# Antibody Fv design against a DUF2835 domain-containing protein from Thiohalophilus sp.

Target sequence: MQQITFSLDLSGGQCEKYYAGRVRYVQVQSDDGRQVRFPARALLPYIGHDGVYGRFVLQLDAGNRLIALERLC

Starting Fv, numbered sequentially along each chain: VH: QVQLVQSGAEVKKPGSSVKVSCKASGYTLTSLYFNWVRQAPGQGLEWIGQISGSDGKTNYNAKFQGRVTITVDKSTTTAYMELSSLRSEDTAVYFCAGETSGSDTGAMFYWGQGTTVTVSS VL: DIQMTQSPSSLSASVGDRVTITCKASQDISNYLAWYQQKPGKAPKFLIYYAKYPAWGVPDRFSGSGSGTDFTLTISSLQPEDFATYFCQQIYSTPWTFGQGTKLEIK

Folding the sequences together gives this model.
């Protein structure tokens, strides 16, 4: 299991493209500098009416498949 | 992933109280709102109230104000709902449900398995 | 309080059918609406956020539409696992309120 940490700071307007399905993946820079992408629908539990903010972890299996996206803070 | 595990079924007499627990795993309390929702037999869903896992602030449905107390134990990441002065109409499955956006939007992405409470004489 | 009214209360359908369930809010709630699926003896499962955006893992046959006061859940080609009760919920303001549910049964 691999864990990759990063921050998000997206307004409600910036989130719309992801949950509208216009963009299928979110791309972020991890804390250790890697460019990482994950399915945009994984963000839905974390989108509030004002957007999505905070620190997150991607949990990946041995084959680099997404196990979970979880909020750290 | 957030998982919510509730305490077991309860059989209660009218006039008594019941306290249901909901233990969260996989998260800290800082981003989780606990909601309590009940479903009487053959009926729909009724929101009872909620508590912030971060600051303990509660909001109750006015229908239950005065009979319900919702609390959270931060050390065990467990929410509790206590309903007093039970009547037969309180017979229902009681669910806890979690929101993870960091605010109380109402969108309940994670659900416990439900706790059946039966009130009979 | 915002009242949510679903129709129909129940319907019978066959595998492969297209089904439509409606939900009406007592006031304008913009797109602040969620849909849930509930199978007997189970907790509800989150299905649709903001009226039309399916959650992770929700099959493509499920779609939502509407804004303001009138909302629709559509299942484009009904599968055996879709026989369940469906609820809408306004996510606009407390107290959180649900529609009374629509029971979808096999014909």
């Amino acid at each position: 299991m691999q864990q990759i940490t990063f921050s998000l700071d997206l307004s409600g307007g910036q989130c719309e493209k992801y949950y509208a399905g216009r963009v299928r993946y979110v791309q972020v820079q991890s804390d250790d500098g890697r460019q990482v992408r994950f399915p945009a629908r994984a963000l839905l539990p974390y989108i509030g009416h004002d957007g999505v903010y905070g620190r997150f972890v991607l949990q990946l299996d041995a084959g680099n498949r997404l196990i979970a996206l979880e909020r750290l803070c | 992933q957030v998982q919510l595990v509730q305490s077991g079924a309860e059989v209660k007499k009218p006039g008594s109280s019941v306290k249901v627990s909901c233990k969260a795993s996989g998260y800290t309390l800082t981003s989780l709102y606990f909601n309590w929702v009940r479903q009487a037999p053959g009926q729909g869903l009724e929101w009872i109230g909620q508590i912030s896992g971060s600051d303990g602030k509660t909001n109750y449905n006015a229908k239950f104000q005065g009979r319900v107390t919702i609390t959270v134990d931060k050390s065990t990441t467990t929410a509790y709902m206590e309903l007093s002065s039970l009547r037969s109409e309180d017979t229902a499955v009681y669910f806890c449900a979690g929101e993870t956006s960091g605010s109380d939007t109402g969108a309940m992405f994670y659900w416990g398995q439900g706790t059946t409470v039966t009130v009979s004489s | 309080d915002i009242q949510m009214t679903q129709s129909p209360s129940s319907l019978s359908a066959s595998v492969g059918d297209r089904v439509t369930i409606t939900c009406k809010a007592s006031q304008d709630i913009s797109n602040y609406l969620a849909w849930y699926q509930q199978k007997p003896g189970k907790a509800p499962k989150f299905l649709i956020y903001y009226a039309k955006y399916p959650a992770w893992g929700v099959p493509d046959r499920f779609s939502g539409s509407g804004s303001g006061t009138d909302f629709t859940l559509t299942i484009s080609s009904l599968q055996p696992e879709d026989f369940a009760t469906y609820f809408c919920q306004q996510i606009y303001s407390t107290p959180w309120t649900f529609g009374q549910g629509t029971k979808l049964e096999i014909k």

All structures and outcomes below were computed by prediction, and none was measured experimentally.

## CDR-H3 and neighboring loops

Round 1 replaced S with F at position 101 of VH, and predicted affinity fell sharply. In the parent, this CDR-H3 serine had packed against target Y46 while its backbone hydrogen-bonded to P45 and R71. The variant could not be placed reliably, perhaps because a ring did not fit where the backbone ran so close to the target.

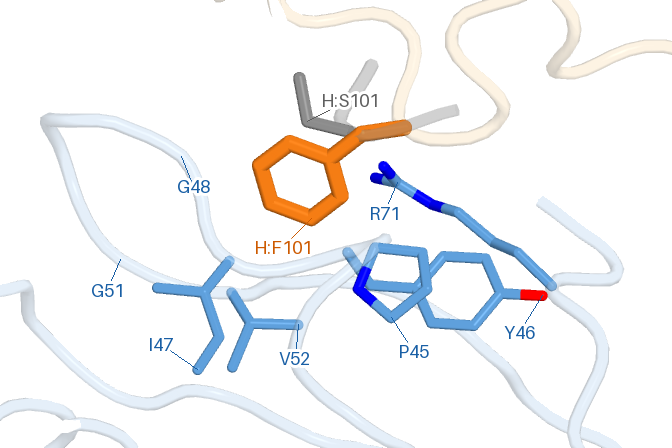
S to F at VH position 101 near target P45, Y46 and R71, with the old side chain gray, the new one orange and target residues blue, as in all close-ups. Each close-up shows one of several predicted models, with close polar atoms joined by dashes; a bond that most other predictions lack is treated as absent in the text.

Round 2 combined S to D at position 31 and Y to A at position 110 of VH with Y to F at position 32 of VL. The modelled interaction became much weaker. The original residues had rested against target R71, P45 and H49, respectively. Aspartate might have paired with arginine, but no dependable complex emerged to show this, or to single out a harmful replacement.

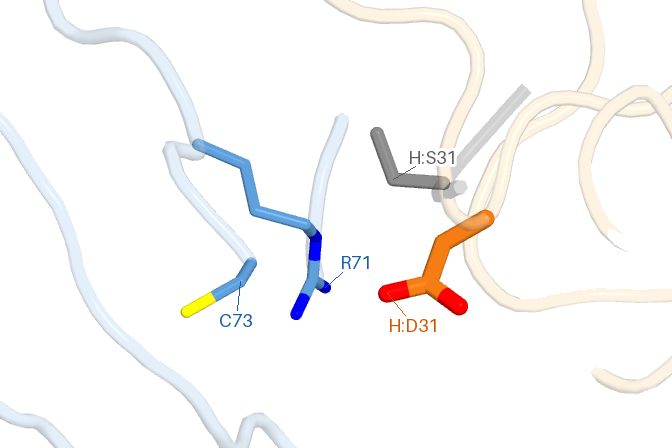
S to D at VH position 31 beside target R71 and C73, with the variant superimposed on the parent's pose.

In round 3, T to I at positions 30 and 105 of VH gave a poorer predicted binder. VH T30 had only grazed target L72 and C73, whereas VH T105 had lain against the loop residues G48 and H49. Both replacements exchanged a hydroxyl for hydrocarbon bulk. The binding mode became uncertain, and their effects could not be separated.

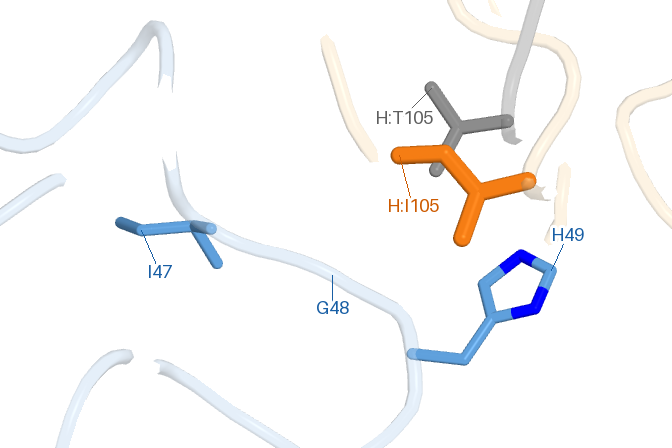
T to I at VH position 105 beside target I47, G48 and H49.

## The VL face and the base of CDR-H3

Round 4 introduced T to E at position 30 of VH, with P to K at position 54 and I to G at position 91 of VL. The set was predicted to diminish binding greatly and yielded no trustworthy pose. VL I91 had packed on target H49 and hydrogen-bonded to it through its backbone, and glycine offered no side chain for packing. VL P54 had skirted target R41 and L44, so lysine may also have brought like charges together.

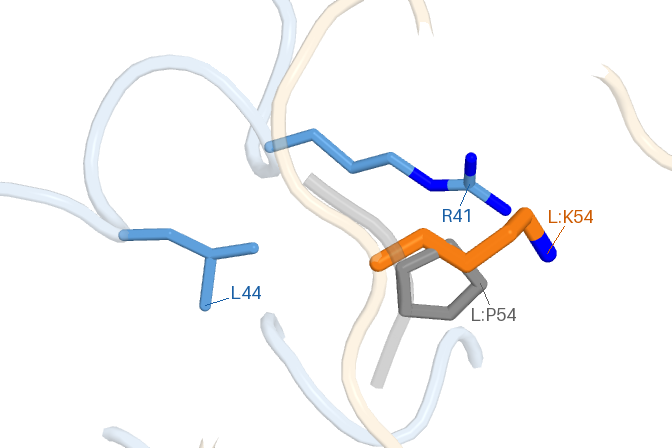
P to K at VL position 54 near target R41 and L44, with the variant overlaid on the parent's pose.

Round 5 made three VL replacements: Y to S at position 32, Y to W at position 49 and P to Q at position 54. Predicted affinity dropped steeply. The framework residue VL Y49 had packed on target L44 and I47 and hydrogen-bonded to the I47 backbone. Tryptophan lacked its hydroxyl, and serine lacked the ring that had met target H49. Either could have mattered, but the complex was too uncertain to tell.

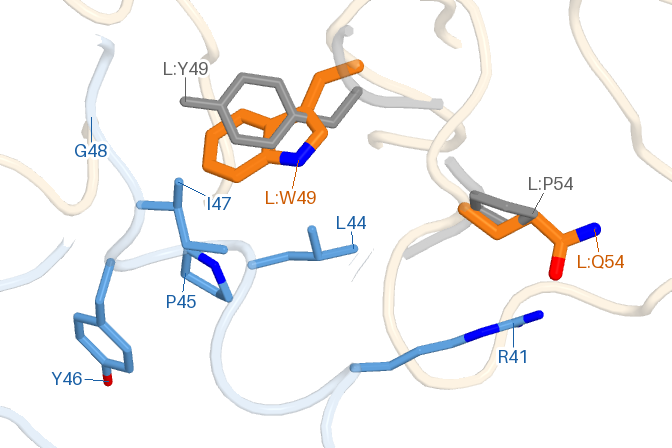
Y to W at VL position 49 and P to Q at position 54 near target R41, L44 and I47, with the variant placed on the parent's pose.

In round 6, VL received Y to Q at position 32, Y to L at position 53 and I to T at position 91, making a far poorer predicted binder. VL Y53 had covered the helical target residues Y19 and A20, while the other two had contacted H49. No convincing pose was found, possibly because aromatic or nonpolar surface had shrunk at both patches.

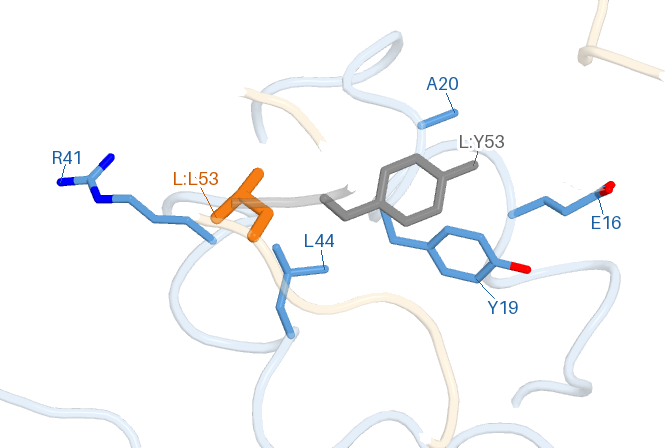
Y to L at VL position 53 near target Y19, A20 and L44.

Round 7 changed only Y to V at position 110 of VH, and the modelled interaction weakened greatly. The tyrosine had packed on target P45, a pairing in which a flat ring can cover the proline. Without it the Fv had no settled placement. As with the earlier alanine, a smaller side chain may have lost this contact or supported the base of CDR-H3 less well.

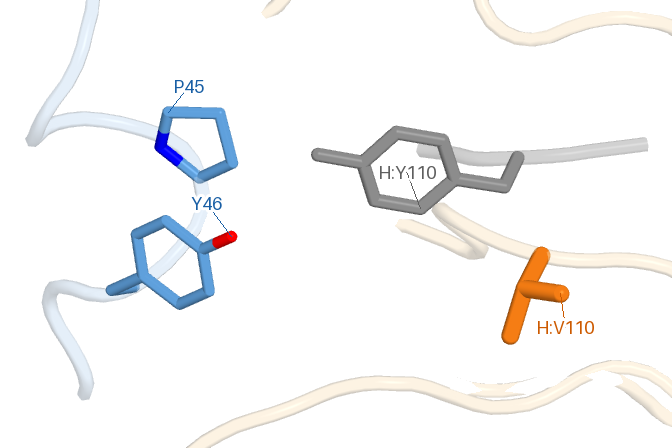
Y to V at VH position 110 beside target P45 and Y46.

Round 8 paired Y to N at position 49 with P to F at position 54 of VL, and predicted affinity fell. Asparagine could still form hydrogen bonds but lacked the tyrosine's reach and packing surface toward target L44 and I47. Losing proline may also have loosened CDR-L2. The pose was unreliable, leaving both explanations open.

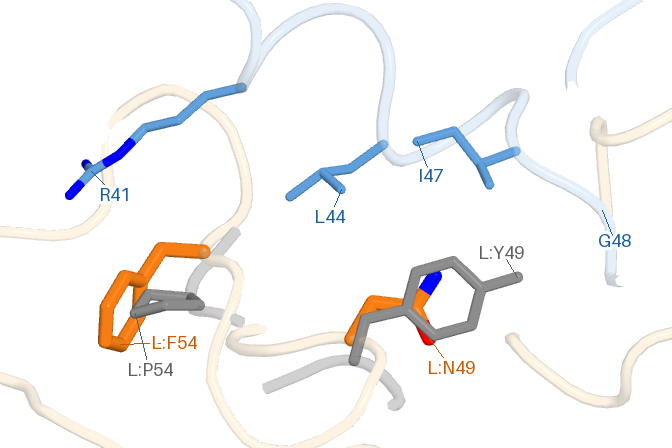
Y to N at VL position 49 and P to F at position 54 near target R41, L44 and I47.

## The VH loops and the target's strands

In round 9, S to D at position 31 and Y to M at position 110 of VH were predicted to diminish binding severely. The parent's contacts with target R71 and P45 could not be followed into a credible complex. Methionine, like alanine and valine, lacked a ring, although the accompanying aspartate might also have contributed.

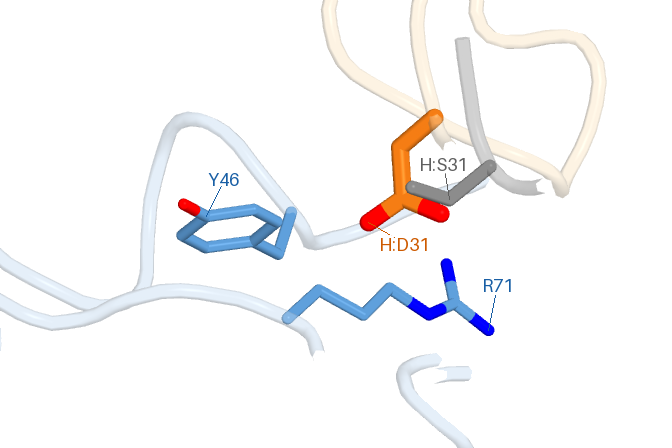
S to D at VH position 31 near target Y46 and R71.

Round 10 replaced G with N at position 102 of VH, and the modelled interaction grew stronger. Glycine had merely brushed target R71, whereas asparagine packed on the strand residue Y53 and hydrogen-bonded to its backbone. A short amide plausibly suited the exposed backbone groups there. VH S31 also gained a backbone hydrogen bond to target R71, while VH S101 stopped packing on Y46. This variant became the parent.

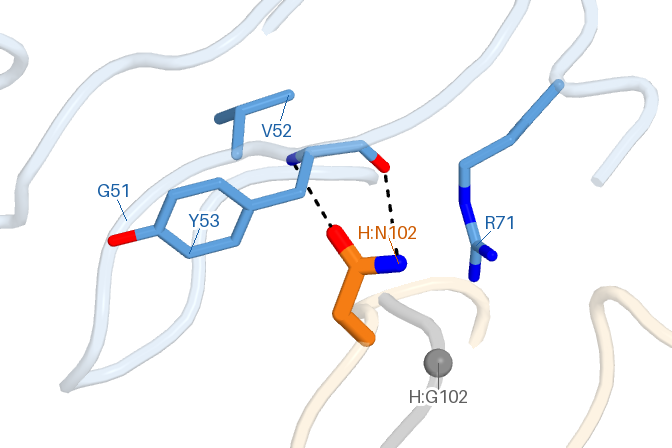
G to N at VH position 102 beside target V52, Y53 and R71.

Round 11 combined T to D at position 28 and F to H at position 109 of VH with I to V at position 91 of VL. The result was a much poorer predicted binder, with no well-defined pose. The original residues had packed, in that order, on target L72, on L44 and P45, and on H49. Placing more polar groups against the nonpolar surfaces may have been costly, but no replacement was isolated.

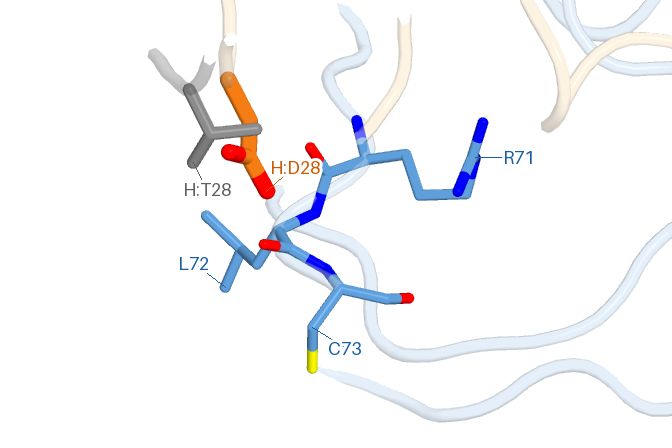
T to D at VH position 28 near target R71, L72 and C73, with the variant superimposed on the parent's pose.

Round 12 introduced Y to R at position 27 of VH, with N to H at position 31 and Y to W at position 53 of VL, and predicted affinity rose. VH Y27 had hydrogen-bonded to target Q3 and Q59 and packed on V57, Q59, E70 and L72. Arginine instead concentrated on E70, forming a salt bridge. VL H31 packed on and hydrogen-bonded to target Y19, where asparagine had made no lasting contact. VL W53 gave up target A20 but spread its larger ring across Y18, Y19, A40, R41, L44 and I47.

Elsewhere, VH N102 gained a hydrogen bond to target R71 and VL Y49 gained packing on I47. The backbone bonds from VH S31 and S101 to target R71 disappeared, as did the packing of VH Y110 on P45, suggesting that this tyrosine's value lay partly in supporting its loop. The three replacements shared the credit and were carried forward together.

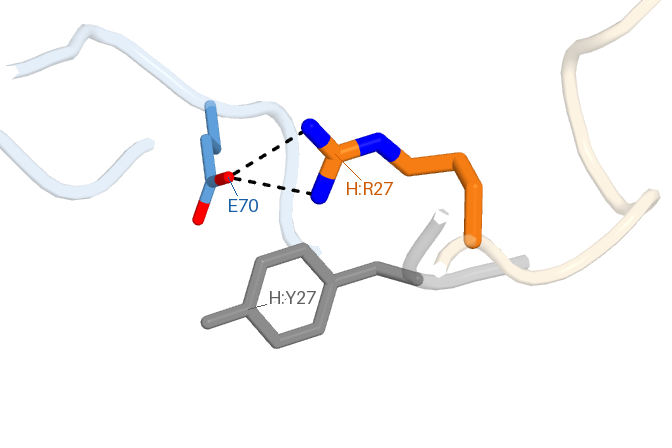
Y to R at VH position 27 beside target E70, with the earlier binder overlaid on the new pose.

In round 13, L to F at position 29 and D to G at position 104 of VH were predicted to boost binding. Neither position touched the target consistently, before or after. VL A55 began packing on target L44, and VH N102 lost its hydrogen bond to R71. The contacts did not explain the gain, which may have reflected altered loop shape. Both replacements entered the parent.

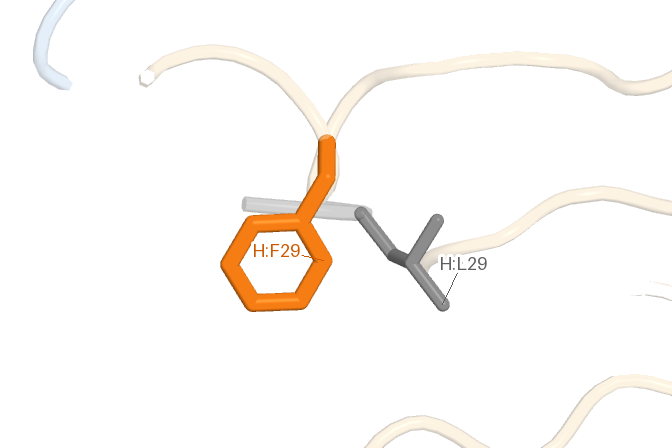
L to F at VH position 29, with no target residue close enough to be drawn.

## The target's H49 loop and its surroundings

Round 14 replaced Y with F at position 50 of VL, which weakened the modelled interaction. The ring still packed on target Y19 and H49, but the hydrogen bonds to H49 and to the G48 and H49 backbone vanished. VL A55 and I91 also lost their packing on target L44 and H49, respectively. Since only a hydroxyl had been removed, that group probably helped anchor VL to the loop.

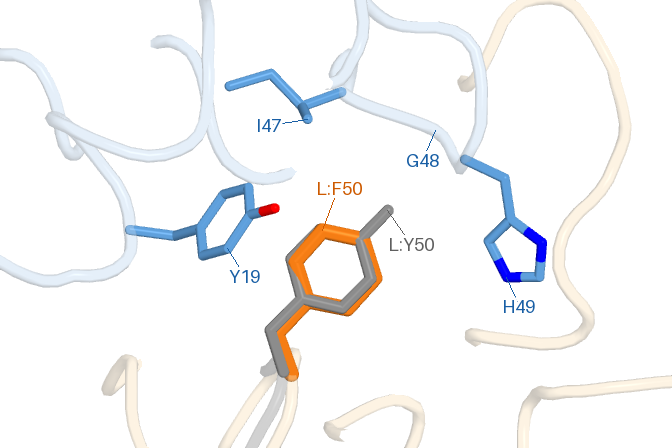
Y to F at VL position 50 beside target Y19, G48 and H49.

Round 15 combined S to W at position 101 of VH with P to W at position 54 and I to S at position 91 of VL. Predicted affinity fell heavily, and the Fv could not be positioned with confidence. As in round 1, a large ring may have disrupted the backbone pairing of VH S101 with target P45. Added bulk near target R41 and L44, or reduced packing on H49, could also have contributed.

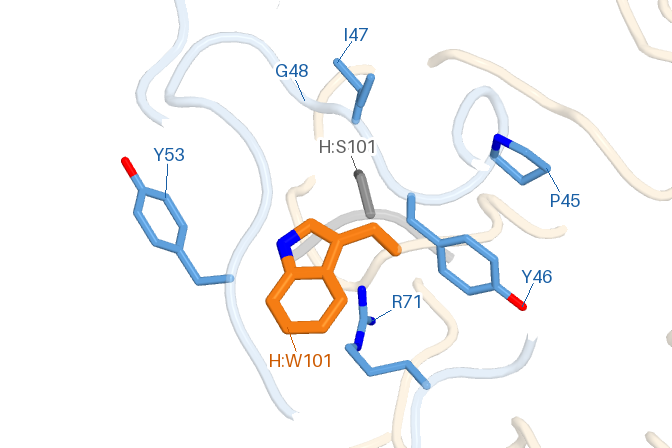
S to W at VH position 101 near target P45, Y46 and R71, with the variant placed on the parent's pose.

In round 16, T to S at position 105 of VH left predicted affinity essentially unchanged. Serine kept the packing on target H49 but not on G48, so the threonine methyl appeared dispensable. The parent retained threonine.

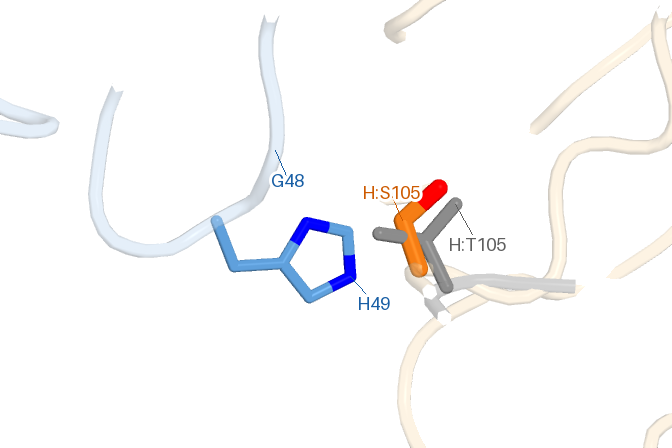
T to S at VH position 105 beside target G48 and H49.

Round 17 introduced N to S at position 102 of VH, with A to D at position 55 and W to E at position 56 of VL. The modelled interaction became far weaker. VH S102 lost the hydrogen bond and packing at target Y53 and only grazed R71. VL A55 had packed on target L44, and VL W56 on P39, R41 and L66, but their acidic successors made only glancing contact. Neither formed a salt bridge with target R41, suggesting that opposite charge did not compensate for lost packing.

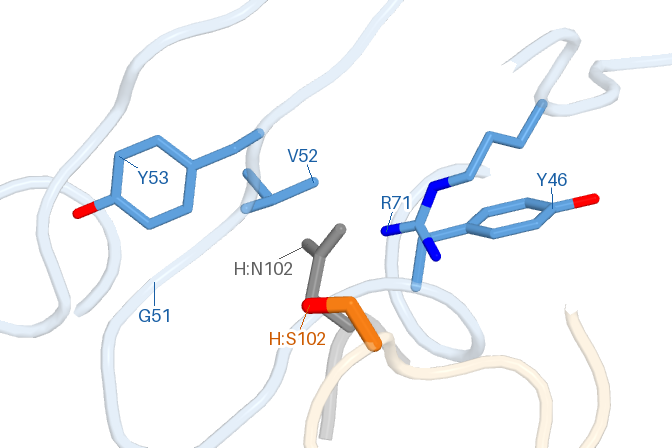
N to S at VH position 102 near target Y53 and R71.

## The interface as a whole

The best design came from round 13 and was a far better predicted binder than the starting Fv, with a confidently modelled interface. It carried R27, F29, N102 and G104 in VH, and H31 and W53 in VL.

Final sequence: VH: QVQLVQSGAEVKKPGSSVKVSCKASGRTFTSLYFNWVRQAPGQGLEWIGQISGSDGKTNYNAKFQGRVTITVDKSTTTAYMELSSLRSEDTAVYFCAGETSNSGTGAMFYWGQGTTVTVSS VL: DIQMTQSPSSLSASVGDRVTITCKASQDISHYLAWYQQKPGKAPKFLIYYAKWPAWGVPDRFSGSGSGTDFTLTISSLQPEDFATYFCQQIYSTPWTFGQGTKLEIK

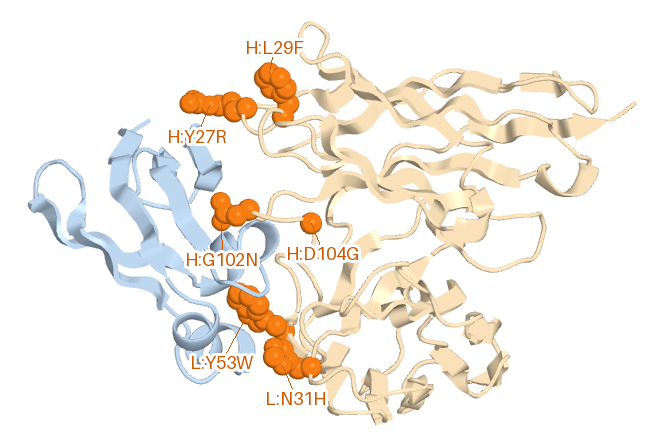
The final complex, with the target pale blue, the binder pale orange and side chains that differ from the start shown as orange spheres.

In VH, the predictions favored a close approach of CDR-H3 to target P45, with hydrogen bonds from T100 and a small S101, and packing from F109. They also favored an amide at VH position 102 against the backbone of target Y53, and tyrosine at VH position 110. Either threonine or serine served at VH position 105. Arginine at VH position 27 complemented target E70, although it was tested only in combination.

In VL, the predictions favored a broad aromatic face: H31 on target Y19, W53 between Y19 and L44, W56 over P39 and R41, and Y49 on L44 and I47. Target H49 was held by VL Y32, Y50 and I91, with the clearest evidence for the Y50 hydroxyl.

The predictions argued most directly against a bulky ring at VH position 101, valine at VH position 110 and loss of the hydroxyl at VL position 50. Evidence from combined replacements also discouraged changing VL Y32, Y49, P54 or I91, and adding acidic side chains merely because a target arginine lay nearby.